Substitutions in a minibinder against ribosomal protein S18-alanine N-acetyltransferase

The binder covers a surface made of one helix, several strands and the adjoining loops of ribosomal protein S18-alanine N-acetyltransferase from unclassified Acidobacteriota. The helix presents glutamates and alanines, the strands carry valines and leucines among basic residues, and the loops are rich in arginine and tyrosine. The binder is a helical miniprotein of 64 residues. Every structure and outcome described here is computed, and none comes from measurement.

Target sequence: MKPLKERKAEPSAMRFREYEPGDFSRLCELDRICFPSAMAYDPEEIAAALLQPRAFCVVAEQDDQVVGFILLDYRRSVGHITTIDLHPDYRRRGLGGHLMEMGEQRLLKRGVRRVVLEVAVGNDPAIAFYQGRGFARQRLLRHYYRDGSDAYLMEKSL

Starting binder sequence: MTTEELIELVANGDKEALEELEKKFAMSIQFQHYILRLMESPEATPELIRETIENRIDIFSEEQ

This is the structural model for those sequences.
Amino acid sequence: MKPLKERKAEPSAMRFREYEPGDFSRLCELDRICFPSAMAYDPEEIAAALLQPRAFCVVAEQDDQVVGFILLDYRRSVGHITTIDLHPDYRRRGLGGHLMEMGEQRLLKRGVRRVVLEVAVGNDPAIAFYQGRGFARQRLLRHYYRDGSDAYLMEKSL
Amino acid sequence: MTTEELIELVANGDKEALEELEKKFAMSIQFQHYILRLMESPEATPELIRETIENRIDIFSEEQ
């Protein structure tokens, strides 16, 4: 008899892959972890975003656990980022930048030339992240969130 | 119906016109929910609703 010890996977490199339907409940959970209830999307909203005709979603996975994702769609030359979520324990490792870069490369291959997103006016860390990626604030969206708080519309040329 | 006519209907509370705008311009459900909240807000004027929709359409409909 040759006992083969069940090997734990070594702490693996972060893996980036396409969304799979089995990820859905985890994406909803991540969004609730990442955002207060007034700003988090309902599961219906996440599902609808995933069903957009030209939607795509890249997930970040380590040790068989999804720890972040970016959900985008586009029409003609304009892309929209529905959300970019990263579990708090995985922040400040450049993973948000990697997700953004992969999303933008796919948009570029589809002929997209401008990308837009919304961000809460009080979310200074996210605003700084987007500004560091070349986004600029374009408009104020009054009363964008359920609690009546505002968002910035931010835009980047690709 | 023209885009301007649909926007006017939405600004005056017509939720079915909002659905038609969504189809025409592929607006996200998140944006539709935002406009629905504005339509129900006593503080949102028809002018604010019109401007919000027009700005969104300009972003997604025109290419440079």

Each candidate makes one substitution in the baseline, meaning the best binder up to that point. The starting sequence is the first baseline.

Candidate 1. Y34I replaces a tyrosine in binder helix 3 that hydrogen-bonds to the backbone of target R142 and lies against target H143 and Y144. The candidate scores below the baseline. It cannot be placed reliably on the target, so its contacts are unknown. A short, β-branched side chain may be a poor match for this target loop.

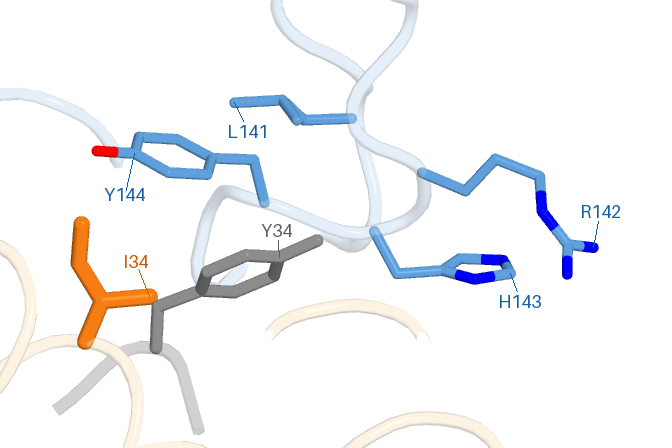
Y34I beside target L141, R142, H143 and Y144, with the old side chain in gray, the new one in orange and target residues in blue. Throughout, dashed lines are the polar contacts of just the one model drawn; some don't hold up in repeat predictions, and the text doesn't count them.

Candidate 2. Y34F keeps the ring at the same position and removes the hydroxyl, the group able to bond to the backbone of target R142. Predicted affinity decreases, and the starting sequence remains the baseline. The modelled complex is again uncertain. One possible reading is that a ring here needs its polar tip to settle against the loop.

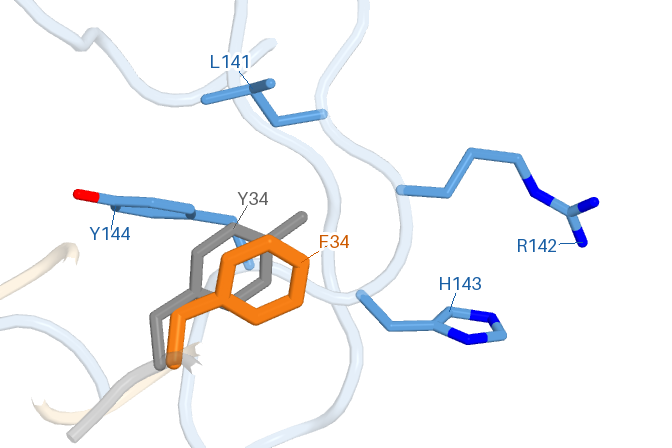
Y34F with target L141, R142, H143 and Y144.

Candidate 3. A26D puts a carboxylate in the binder loop between helices 2 and 3, where alanine rests against target R75. The candidate is superior by the score, and D26 is carried forward. The aspartate makes only glancing contact with target Q52 and R75. A negative charge plausibly suits this basic neighborhood, although no salt bridge from it appears in this model.

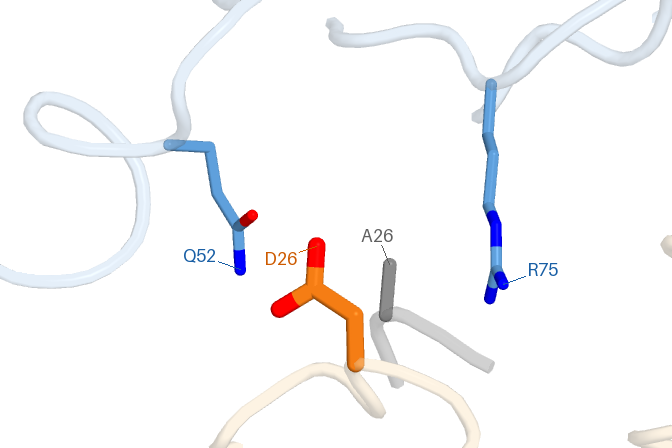
A26D with target Q52 and R75.

Candidate 4. E22A removes a glutamate in binder helix 2 that has no persistent contact with the target. This candidate scores above the baseline and replaces it, so A22 and D26 are both retained. The alanine is also out of contact, and a salt bridge between binder R56 and target E118 disappears. Alanine generally favors helices, but the contacts do not explain the gain.

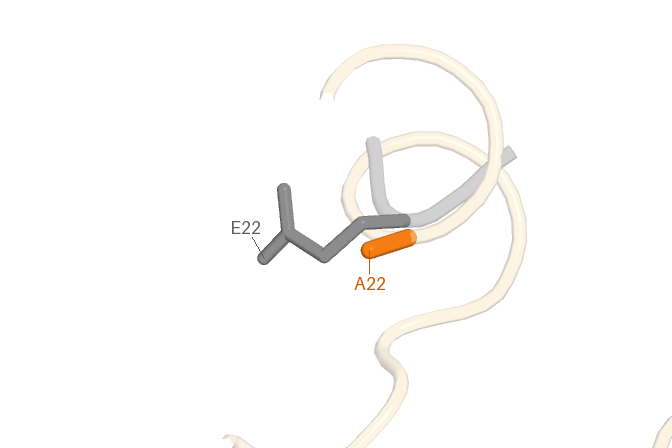
E22A, with no target residue near enough to be drawn.

Candidate 5. R37A truncates an arginine in binder helix 3 that hydrogen-bonds to the backbone of target Y144 and lies along target R146, close to its positive charge. Predicted affinity decreases sharply, and no dependable binding geometry emerges. The backbone bond and the packing of the long side chain probably outweigh any repulsion between the two arginines.

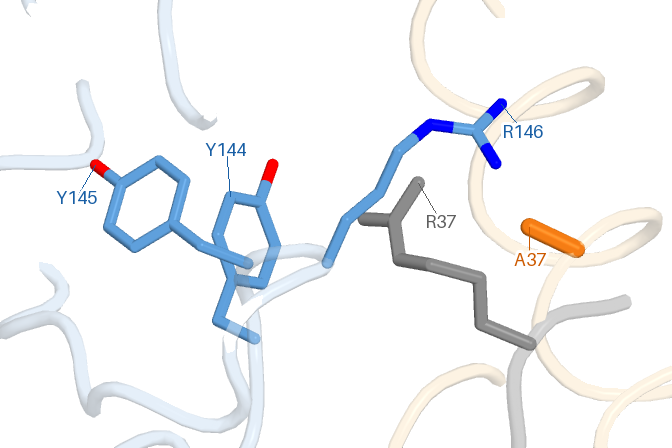
R37A with target Y144, Y145 and R146.

Candidate 6. E43T alters the binder loop between helices 3 and 4, where glutamate just grazes target H143. The candidate is inferior by the score and is set aside. Threonine grazes the same histidine, so the contacts offer no explanation. The loss of a negative charge near a basic target loop may contribute.

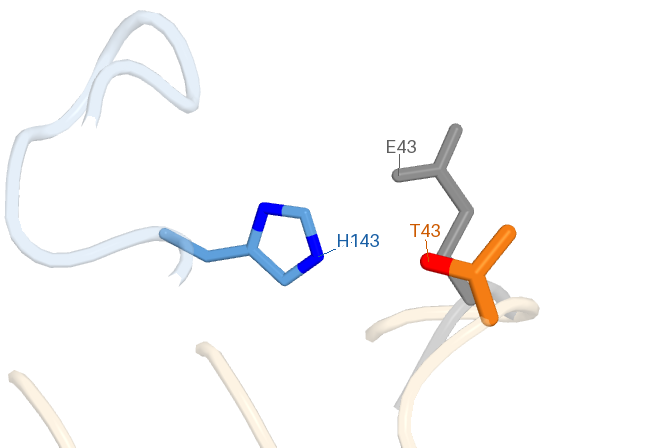
E43T with target H143.

Candidate 7. I59K introduces a charge in binder helix 4, where isoleucine sits on target V116 and L153 and its backbone hydrogen-bonds to target R114. The candidate scores far below the baseline. Lysine keeps the backbone bond and the L153 contact, reaches target Q138 and forms a salt bridge with target E155. However, it leaves V116 and brings its charge close to R114. The new ion pair apparently cannot make up for that repulsion and the poorer hydrophobic fit.

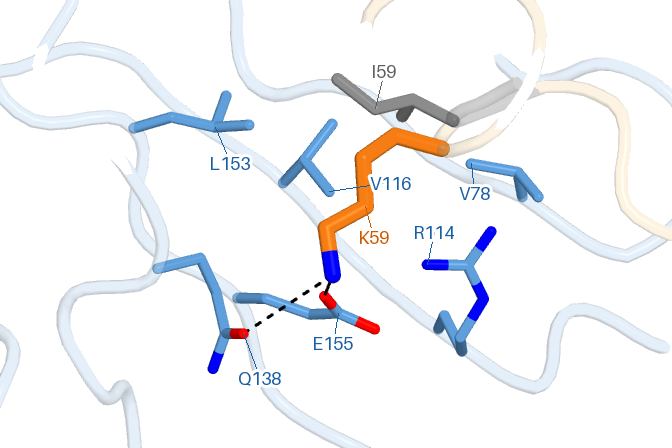
I59K with target V78, R114, V116, Q138, L153 and E155.

Candidate 8. E62D shortens an acidic residue in the binder's C-terminal tail. In the baseline, this glutamate leans on target R76 and hydrogen-bonds to both the backbone and the side chain of target S77. Predicted affinity is essentially unchanged, and E62 stays. Aspartate preserves these contacts and adds a salt bridge with R76, while the charges of binder R37 and target R146 are no longer close. The added bridge may be too exposed to solvent to count for much.

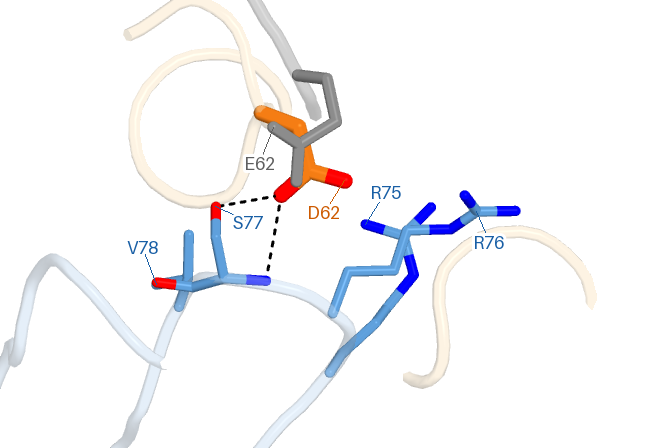
E62D with target R75, R76, S77 and V78.

Candidate 9. Y34F is now made in the baseline carrying A22 and D26, where the tyrosine contacts target R142, H143 and Y144 and bonds to the R142 backbone. By the score, the candidate is greatly inferior. Phenylalanine still lies against H143 and Y144 but loses both interactions with R142. Because the two side chains differ only by a hydroxyl, the result suggests that an aromatic ring here depends on that hydrogen bond.

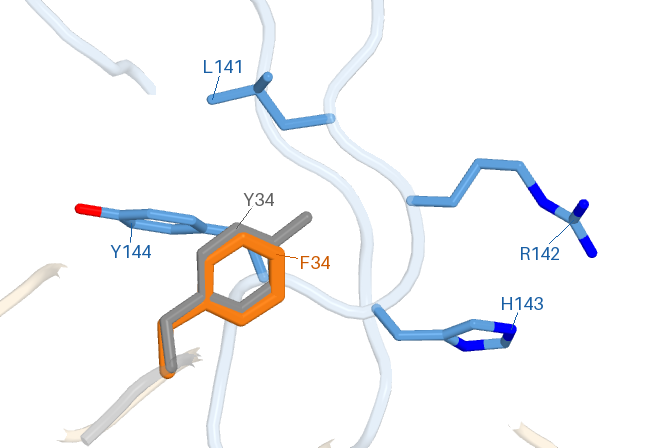
Y34F with target L141, R142, H143 and Y144.

Candidate 10. E62Q neutralizes the tail glutamate that touches target R76 and bonds to target S77, while keeping its length. The candidate scores level with the baseline and is not adopted. Glutamine gives up those contacts and only brushes target R114, and binder R56 regains its salt bridge with target E118. Either the S77 bonds contribute little or the restored bridge offsets their loss.

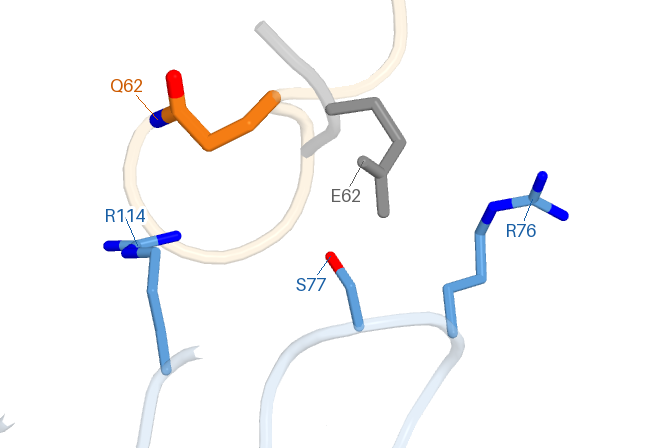
E62Q with target R76, S77 and R114.

Candidate 11. Y34L places an aliphatic side chain where tyrosine meets target R142, H143 and Y144 and bonds to the loop backbone. Predicted affinity stays about the same, and Y34 is retained. Leucine touches only Y144, but the contacts of binder helix 4 change: L48 meets target H143, E51 forms a salt bridge with target R142, and N55 shifts its packing from target R139 to L141. These gains may compensate for the missing hydrogen bond, which would explain why leucine is tolerated where the more similar phenylalanine is not.

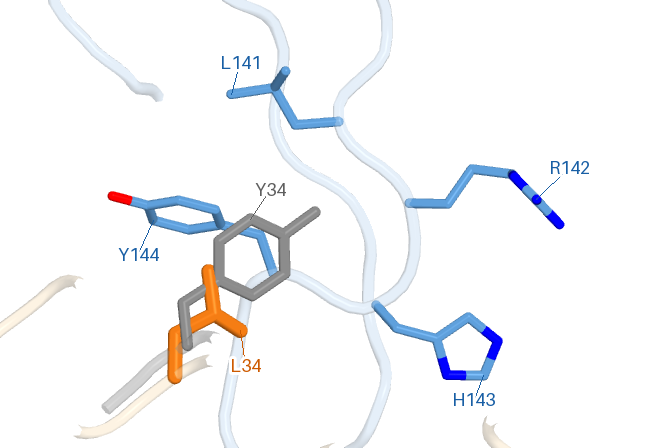
Y34L with target L141, R142, H143 and Y144.

Candidate 12. I29K replaces an isoleucine early in binder helix 3 that rests on E45 and A48 of the target helix. There is a large decrease in predicted affinity. Lysine keeps the contact with A48 but loses E45, forming no salt bridge despite the opposite charge. The position seems to call for a compact nonpolar group fitted against the helix surface.

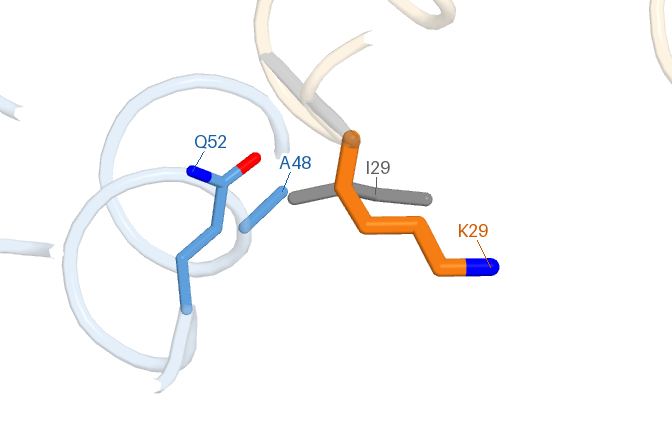
I29K with target A48 and Q52, the old binder superimposed on the new pose.

Candidate 13. L38V shortens a leucine in binder helix 3 that lies against target H143. The candidate is equivalent by the score, and the baseline stands. Valine makes only light contact with target R142 and H143, while binder N55 picks up target L141. Close packing at position 38 thus appears to be either a minor contribution or an easily replaced one.

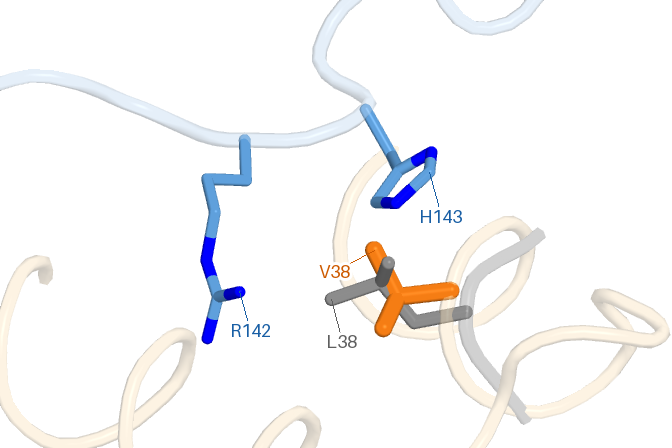
L38V with target R142 and H143.

Candidate 14. F60Q exchanges a ring in binder helix 4 for a polar amide, at a site where phenylalanine covers V78, H80 and V116 on the target strands. The candidate scores below the baseline. Glutamine merely skims target R75, R76 and V78. Nearby, binder I59 loses its backbone bond to target R114, and binder E62 loses its bond to the side chain of target S77. Salt bridges form from binder R56 to target E118 and from E62 to R114, but they seem a poor substitute for a ring that seats this end of the helix.

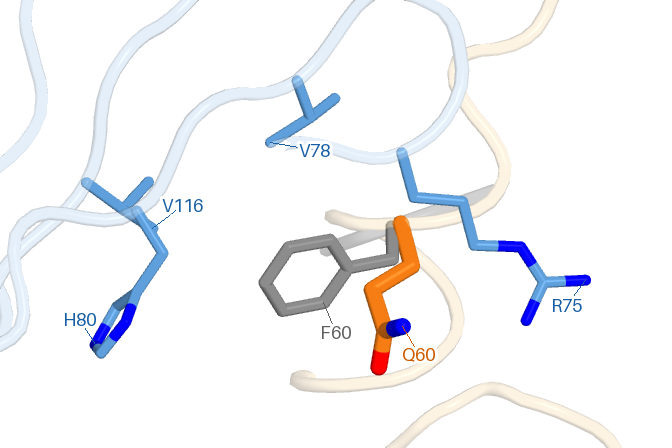
F60Q with target R75, V78, H80 and V116.

Candidate 15. Q30N removes one methylene from a glutamine in binder helix 3 that contacts target Y41 and E45 and hydrogen-bonds to the E45 backbone. The result is far inferior by the score, and the binder's position on the target becomes uncertain. As the amide is preserved, reach is the likely issue: asparagine may be too short to make the same backbone bond.

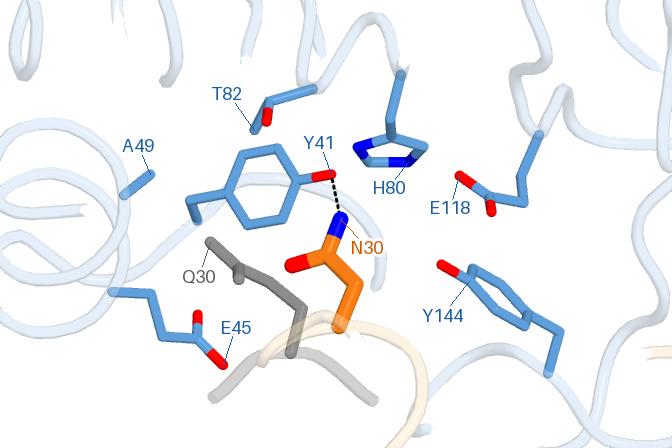
Q30N with target Y41, E45, A49, H80, T82, E118 and Y144.

Candidate 16. E62K reverses the charge of the tail residue that contacts target R76 and S77. Predicted affinity shows no clear change, and the glutamate is kept. Lysine finds no lasting partner, but binder E63 pairs with target R76, and binder R56 pairs with target E118. The tail appears adaptable enough for a neighboring acid to take over.

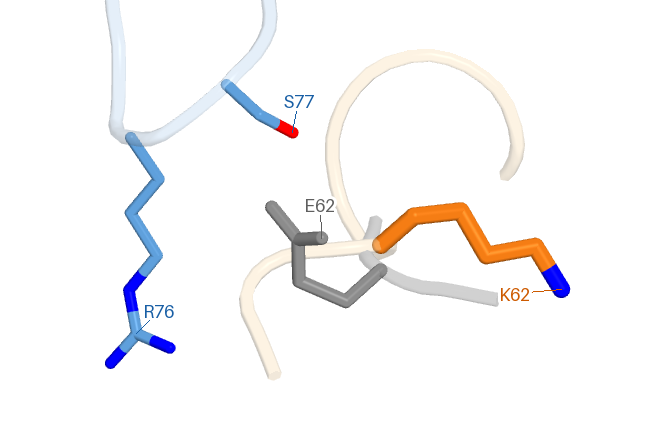
E62K with target R76 and S77.

Candidate 17. R37L substitutes a sizeable nonpolar side chain for the arginine that bonds to the backbone of target Y144 and runs beside target R146. The candidate scores far below the baseline and yields no trustworthy arrangement of the complex. Leucine, like alanine, removes the like-charge pairing but has no side-chain donor. Together the two variants suggest that this position needs length and a hydrogen-bonding tip.

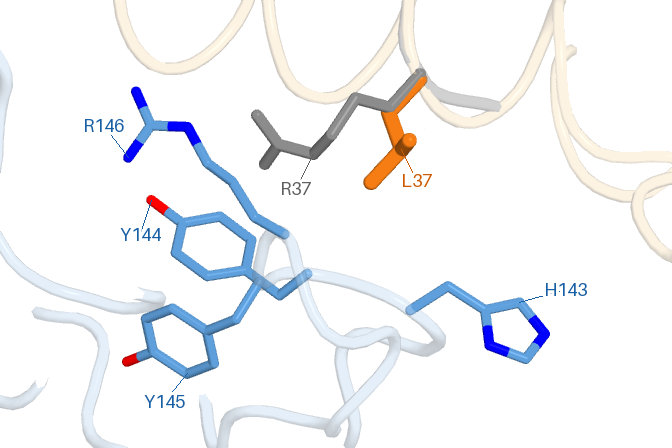
R37L with target H143, Y144, Y145 and R146, the variant superimposed on the earlier design's pose.

Candidate 18. F60Y adds a hydroxyl to the binder ring that covers target V78, H80 and V116. Predicted affinity increases, and the candidate becomes the baseline. Tyrosine keeps V78 and lies against target R75 in place of H80 and V116. A ring with a polar edge may suit this border between valine and arginine, though no hydrogen bond from the hydroxyl is seen.

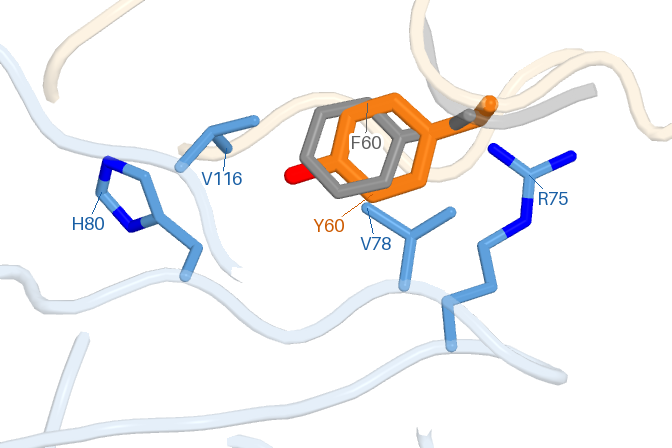
F60Y with target R75, V78, H80 and V116.

The best design overall is candidate 18, which carries E22A, A26D and F60Y. It scores far above the starting binder, and its interface is predicted with confidence. In this model, binder D26 forms a salt bridge with target R54 and rests against target R75, consistent with a role for its negative charge.

Final binder sequence: MTTEELIELVANGDKEALEELAKKFDMSIQFQHYILRLMESPEATPELIRETIENRIDIYSEEQ

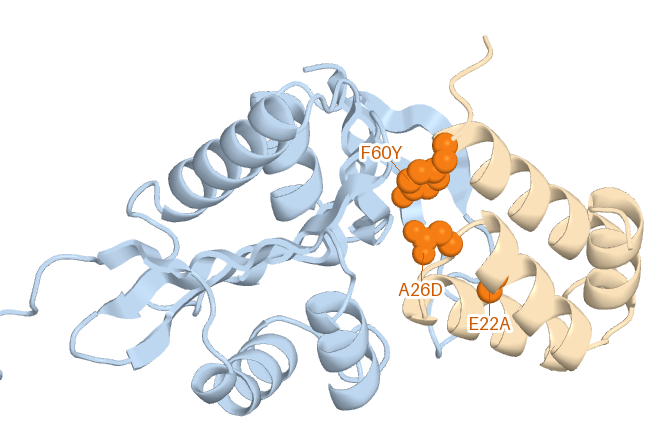
The whole final complex, with the target in pale blue, the binder in pale orange and the side chains changed by E22A, A26D and F60Y as orange spheres.

The predictions favor a binder whose helix 3 reaches the target backbone through long hydrogen-bonding side chains: Q30 to target E45, Y34 to target R142 and R37 to target Y144. Asparagine at 30, phenylalanine or isoleucine at 34, and alanine or leucine at 37 all lower predicted affinity. Leucine at 34 is tolerated without benefit, alongside new contacts from helix 4. Binder F25, H33 and N55 also hydrogen-bond to the target in the model, but their importance is untested.

Around these polar anchors, the predictions favor nonpolar side chains at binder positions 29 and 59, facing the target helix and strands respectively. Lysine is strongly disfavored at both, even with a target glutamate nearby. Position 60 prefers an aromatic ring, with tyrosine above phenylalanine and glutamine below it. At the margins, aspartate at 26 and glutamate at 43 are favored near basic parts of the target, as is alanine at the noncontacting position 22. Position 38 accepts valine, and position 62 accepts acidic, neutral or basic residues. An extra salt bridge is no dependable route to higher predicted affinity on this surface, especially when it comes at the cost of hydrophobic packing or a backbone hydrogen bond.